# A nanobody against a DUF1971 domain

The target, a DUF1971 domain-containing protein from Alphaproteobacteria: MLNTFPNNLVRYSETSVFNEDTVPEGLQRNHKTKPGVWAKAVVTRGSIDYILEDTPEDVLRVDAGNFALIEPEVPHHVRVTGEVTFQLEFYRAQNT

The starting nanobody: EVQLVESGGGLVQAGGSLRLSCVASGINVEYQVMAWYRQPPGNERDWVATIYKDGTYYADSVKGRFTVSRDNAKNTLYLQMNSLEPEDTATYYCWDGWNRIWGQGTLVTVSS

Computed backbone of the complex, before any changes:
């Protein structure tokens, strides 16, 4: 799944900043966003692995200063292997 | 197009200070996740610091000595480096994580 971020998205919500001790277990298991909901996993320290369940061998390492784009309804999980800080930002289209 | 131009590197004695600048064009630094990385001679690039929204984050090796900041009016990112050590010798790069753009780098040499 290619990460194409539509131009008409607006941020409507965000999580607190997680660290290696506070990352929710649900993010580390197979899950997906609701229809129409895009997310940005913003890494500010350390790294996460972003893994698509359809292609689990294609691990995307997301380092500090980088984002993973999370497309609607795409099954995925995050894997934490060390010290990290990151947060999720959620986006949806403005009404058109 | 996005461009990042670093400056402020040079030769400094251990214990000294330098301030690096990264002037950006084609983006607004206020809204990006911006970072400093460094590449010591003969080594891989290492993360140094990140600034995003109201947060700043630092590698353990520089925490307490380096401060990342920005000046939104000048569209410029800064790295204030204090208490420099020879291990801080590297080419320092500005990084825009959204566009995946590096600057050209600025060399910092710390002598003992």

The site lay mostly on the target's strands, taking in K40, V42 to R45, A64 to F67, and a polar patch of R11, E14, T85, Q87 and E89. Numbering runs sequentially along each chain, not by an antibody scheme. All structures and effects on binding were computed, and none was measured. Each step was made on, and compared with, the best design so far, called the template.

## CDR2 and the strand around target T44

Step 1, Y52W + G97S, was predicted to diminish binding sharply. The binder's Y52 had rested on target V42 and T44 and hydrogen-bonded to E89, whereas tryptophan kept no stable contact. Binder T50 also lost its bond to the T44 backbone, and W47 and Y57 slipped off target R45 and T85, respectively. Since serine, like glycine, only grazed the target, the larger ring was the likelier cause.

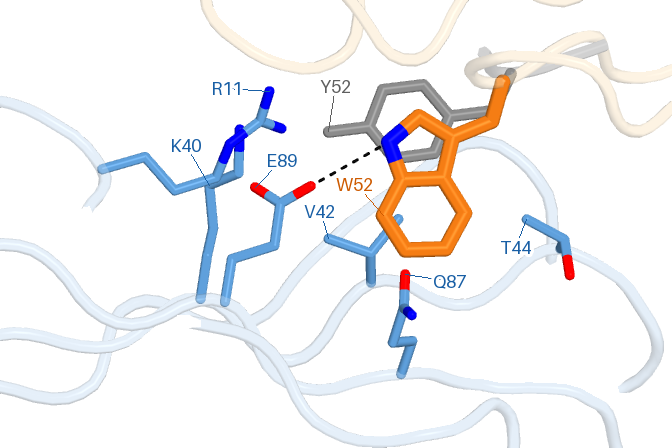
Y52W near target V42, T44 and E89, with the old side chain gray, the new one orange and target residues blue. Dashes in these pictures mark polar contacts in a single prediction; the text counts only contacts that most of the models share.

With T50E + Y52K in step 2, predicted affinity fell steeply, and the nanobody could not be placed reliably. Binder T50 had fitted against target T44 and bonded to its backbone, a job probably ill suited to a long, charged glutamate. Lysine might have paired with target E89, but lacked tyrosine's flat ring.

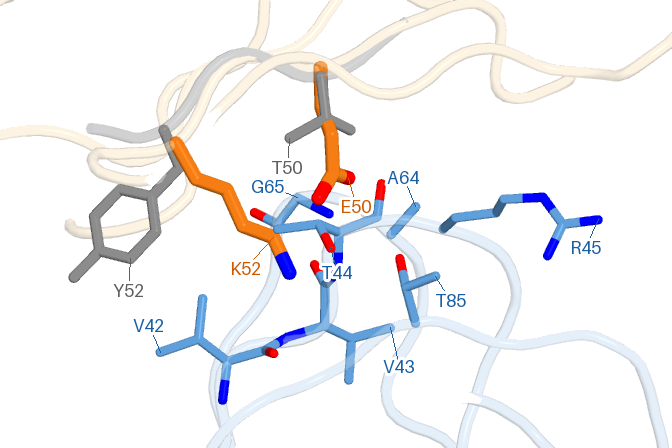
T50E + Y52K overlaid on the template's pose, near target V42, T44 and R45.

Step 3, Y52F + Y57H, gave a much poorer predicted binder with an uncertain position. Phenylalanine lacked the hydroxyl that could bond to target E89, while histidine offered a smaller, more polar ring where binder Y57 had covered target T44 and T85. Either loss could have been responsible.

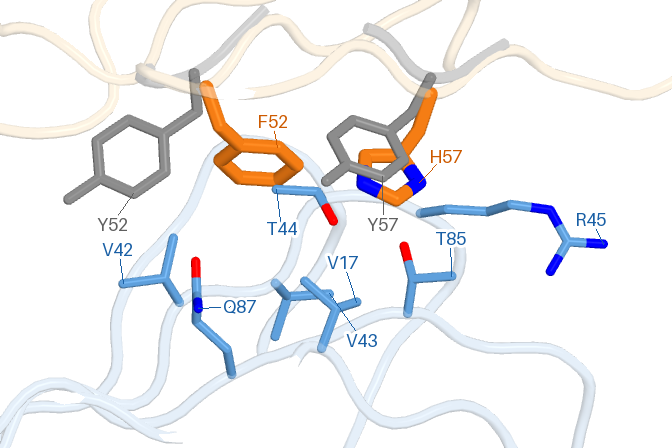
Y52F + Y57H overlaid on the template's pose, near target V42, T44 and T85.

## CDR3 and its neighbors around target G65 to F67

The modelled interface deteriorated badly with Y58F + G97L in step 4, leaving no dependable pose. Binder Y58 had only brushed target R45, and G97 had skimmed G65 and N66, so lost contacts explained little. Glycine may have allowed a CDR3 shape or a close approach that leucine could not.

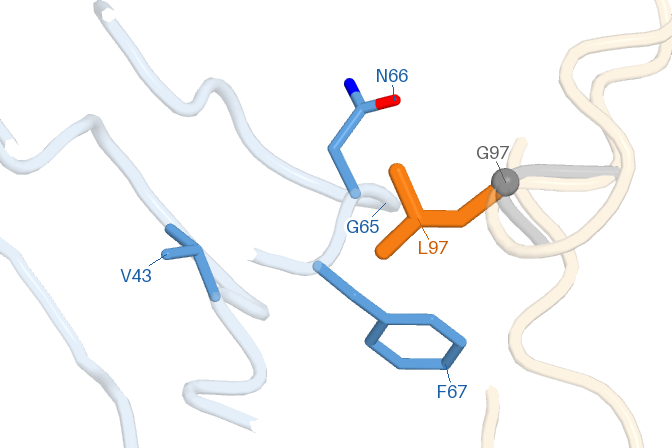
G97L overlaid on the template's pose, near target G65, N66 and F67.

In step 5, Y57Q + W98R was predicted to impair binding severely, and no clear arrangement emerged. Binder W98 had lain against target K40 and F67, so arginine risked putting a positive charge beside a lysine. Glutamine meanwhile removed the ring covering target T44 and T85.

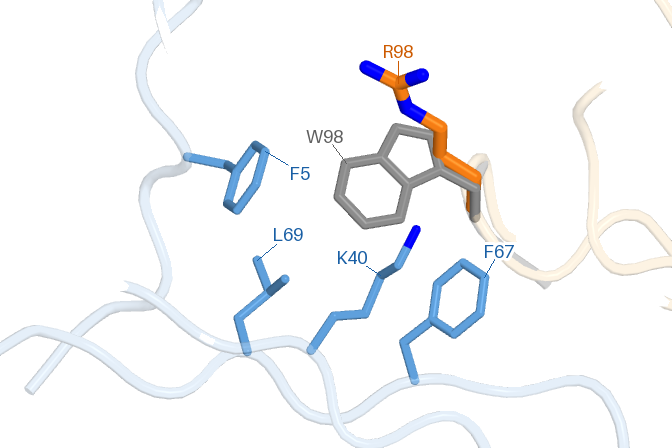
W98R overlaid on the template's pose, near target K40 and F67.

Step 6, V33A + G97N, greatly decreased predicted affinity and left the pose unresolved. V33, in the binder's CDR1, had nestled against target V42 and G65. Alanine may have left a gap there, while asparagine added bulk near target G65 and N66.

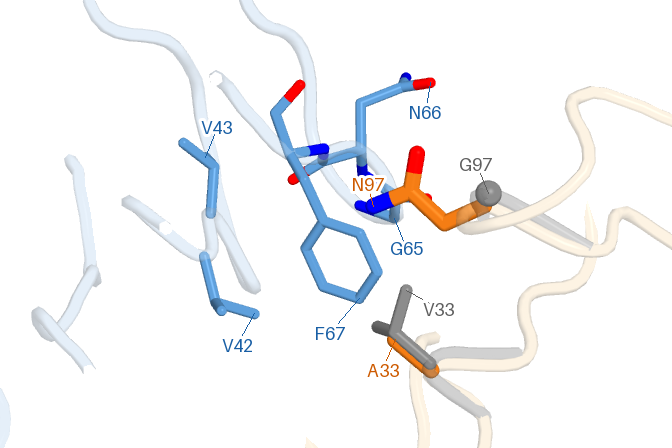
V33A + G97N overlaid on the template's pose, near target V42, G65 and N66.

## The CDR2 tyrosines

Y52M + Y57I, step 7, made a far poorer predicted binder, with no trustworthy placement. Both replacements were hydrophobic, but neither had a flat face to lay over target T44, and methionine could not replace the hydrogen bond to E89. Greasiness alone seemed insufficient.

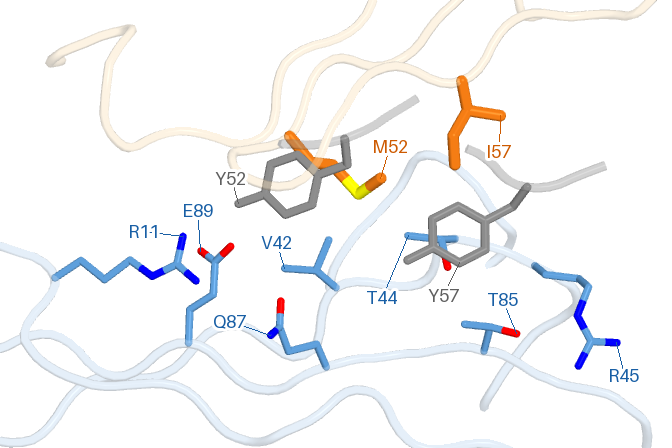
Y52M + Y57I near target V42, T44, T85 and E89.

Step 8, Y52E + Y57F, was predicted to diminish binding heavily, again without a settled pose. Glutamate put an acid where the binder had bonded to the acidic target E89, inviting repulsion. That could have masked any tolerance for phenylalanine at binder position 57.

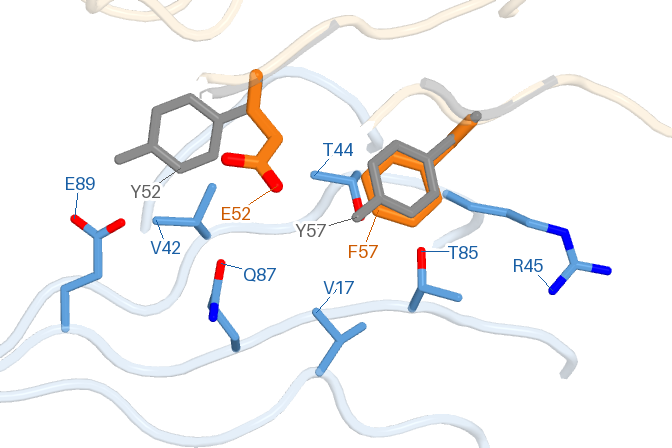
Y52E + Y57F overlaid on the template's pose, near target T44, T85 and E89.

Predicted affinity dropped a long way in step 9, Y57G + G97N, and the docking became uncertain. Glycine removed the whole side chain that had covered target T44 and T85. Adding a glycine to CDR2 while taking one from CDR3 may also have disturbed both loops.

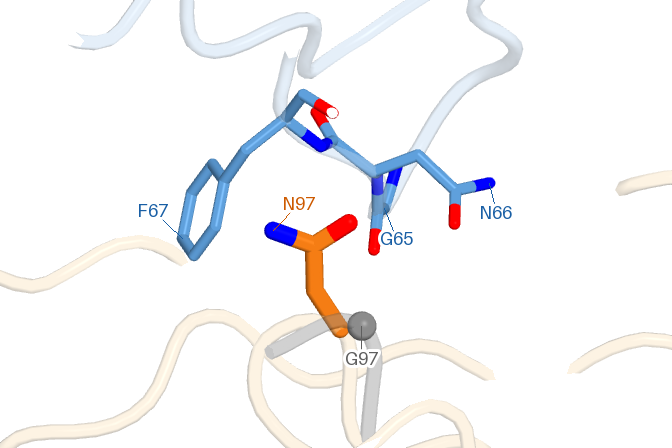
G97N overlaid on the template's pose, near target G65, N66 and F67.

For Y52K + Y57L in step 10, the modelled interface deteriorated greatly and had no reliable geometry. Both rings flanking target T44 were gone. As in step 2, a possible salt bridge from lysine to target E89 did not rescue the pair.

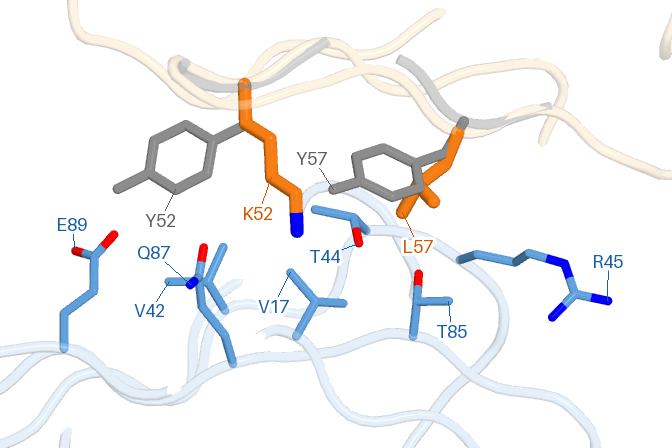
Y52K + Y57L overlaid on the template's pose, near target V42, T44 and E89.

## The CDR1 and CDR2 periphery

Step 11, N28I + D54N, was predicted to boost binding, and it became the template. Neither binder position held a lasting contact before or after, so direct contacts did not explain the gain. Removing a negative charge next to binder K53, which paired with target E14 and E89, might have helped, as might a change in CDR1 shape. The two edits were not tested separately.

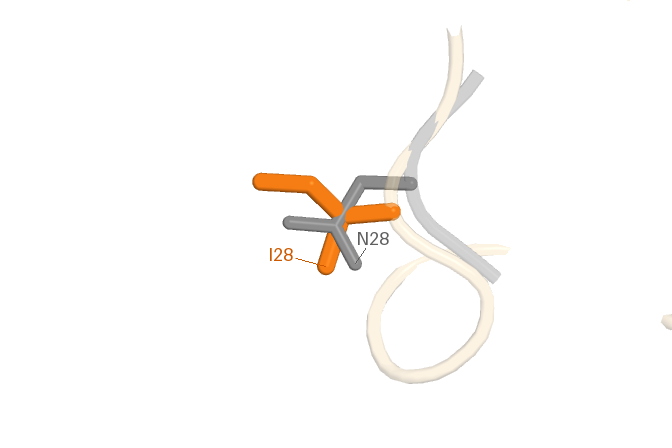
N28I, with no target residue close enough to be drawn.

## Side chains facing target V42, T44 and F67

V33Q + R100N, step 12, was predicted to impair binding greatly, leaving the placement in doubt. In the new template, binder R100 leaned on target F67 and hydrogen-bonded to its backbone and to N66. Asparagine was probably too short to do the same, while glutamine put a longer, polar group where valine had met target V42 and G65.

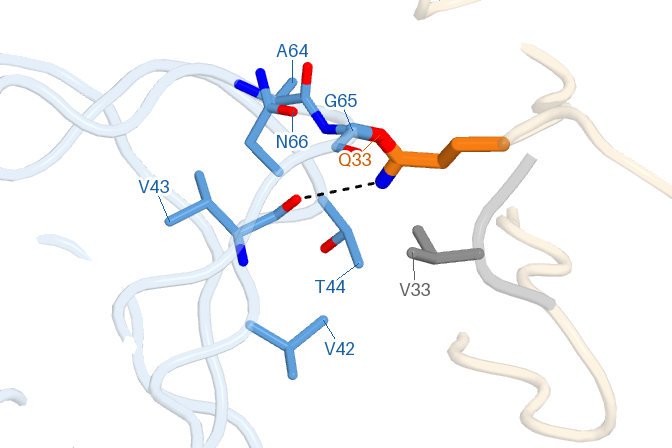
V33Q near target V42 and G65.

Step 13, T50H + Y57H, was a much poorer predicted binder and found no convincing pose. Both original residues had touched target T44. Histidine may have been too bulky to mimic threonine's approach to the backbone, yet too small and polar to replace tyrosine.

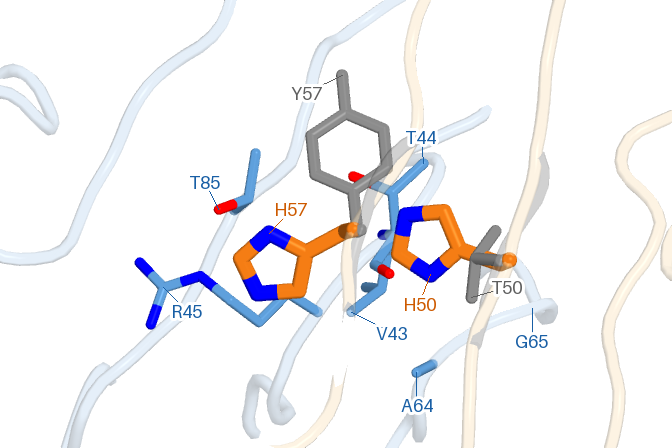
T50H + Y57H overlaid on the template's pose, near target T44, R45 and T85.

With Y52N + K53S in step 14, predicted affinity decreased steeply and the pose lost definition. Binder K53, although near the like-charged target R11, had formed salt bridges with E14 and E89 and a hydrogen bond to Q87. Serine had neither the charge nor the reach for this, and asparagine gave up the ring over target V42 and T44.

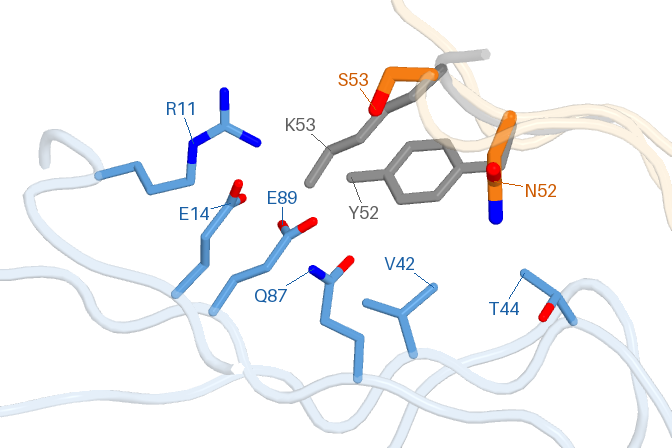
Y52N + K53S overlaid on the template's pose, near target E14, V42, Q87 and E89.

The modelled interface deteriorated severely in step 15, Y52W + R100A, and could not be pinned down. Tryptophan again replaced the tyrosine bonded to target E89, and alanine removed the arginine's means of reaching N66 and F67. Both edits plausibly contributed.

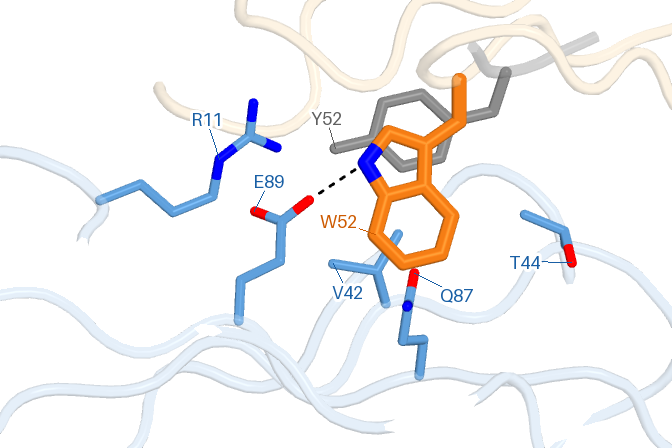
Y52W near target V42, T44 and E89.

Step 16, T50I + R100L, was predicted to diminish binding sharply, with no assured pose. Neither new side chain could hydrogen-bond as the originals had to the backbone of target T44 and F67. Those polar groups may have been buried without partners.

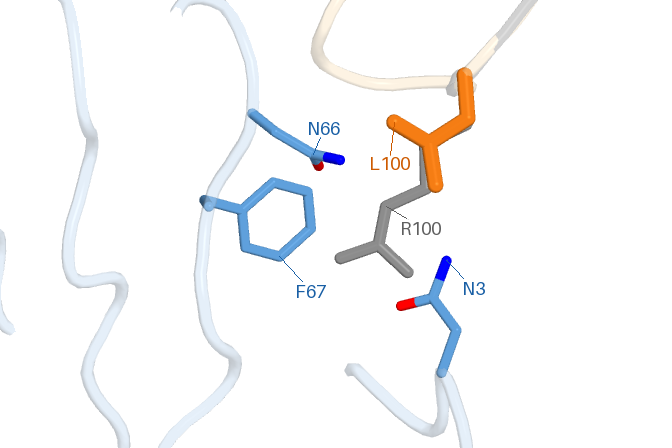
R100L overlaid on the template's pose, near target N66 and F67.

Y31D + W98F, step 17, increased predicted affinity and was carried forward. Binder position 31 made no persistent contact as either residue. In this template W98 had touched target K40, V42 and F67, and phenylalanine kept the hydrophobic V42 and F67 while letting go of K40. Elsewhere, binder Y57 gained contact with target R45 and W95 with N66, while R100 lost its bond to N66. The smaller ring may have seated better, but its effect could not be separated from Y31D.

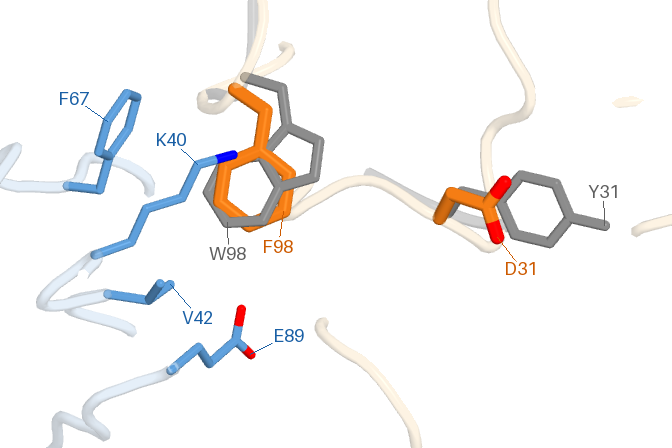
Y31D + W98F, with target K40, V42, F67 and E89.

## What the target wants

The best design carried N28I + Y31D + D54N + W98F and was a far better predicted binder than the start, with a confidently modelled interface.

Its sequence: EVQLVESGGGLVQAGGSLRLSCVASGIIVEDQVMAWYRQPPGNERDWVATIYKNGTYYADSVKGRFTVSRDNAKNTLYLQMNSLEPEDTATYYCWDGFNRIWGQGTLVTVSS

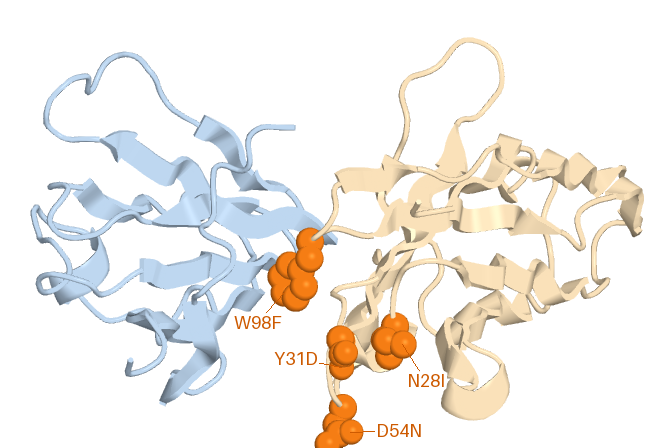
The whole final complex, with the target pale blue, the binder pale orange and side chains that differ from the start as orange spheres.

The predictions favored keeping the binder's CDR2 core: a small hydroxyl-bearing T50 at the target's T44 backbone, Y52 covering V42 and T44 while bonding to E89, a long, positive K53 reaching E14 and E89, and Y57 over T44, R45 and T85. They also favored a compact hydrophobic V33 against target V42 and G65. In CDR3, they favored glycine at 97, an aromatic ring at 98 against target V42 and F67, and R100 at the F67 backbone. Binder Y37, W47 and W95 supported the interface at target A64, R45 and G65, respectively, but were never varied.

The predictions argued against replacing Y52 or Y57, even with other rings, enlarging 50 or 97, shortening 100, or putting a positive charge at 98. Because all edits came in pairs, these preferences remained inferences. The predicted gains came from edits away from the contact surface and a conservative ring swap that accompanied one of them.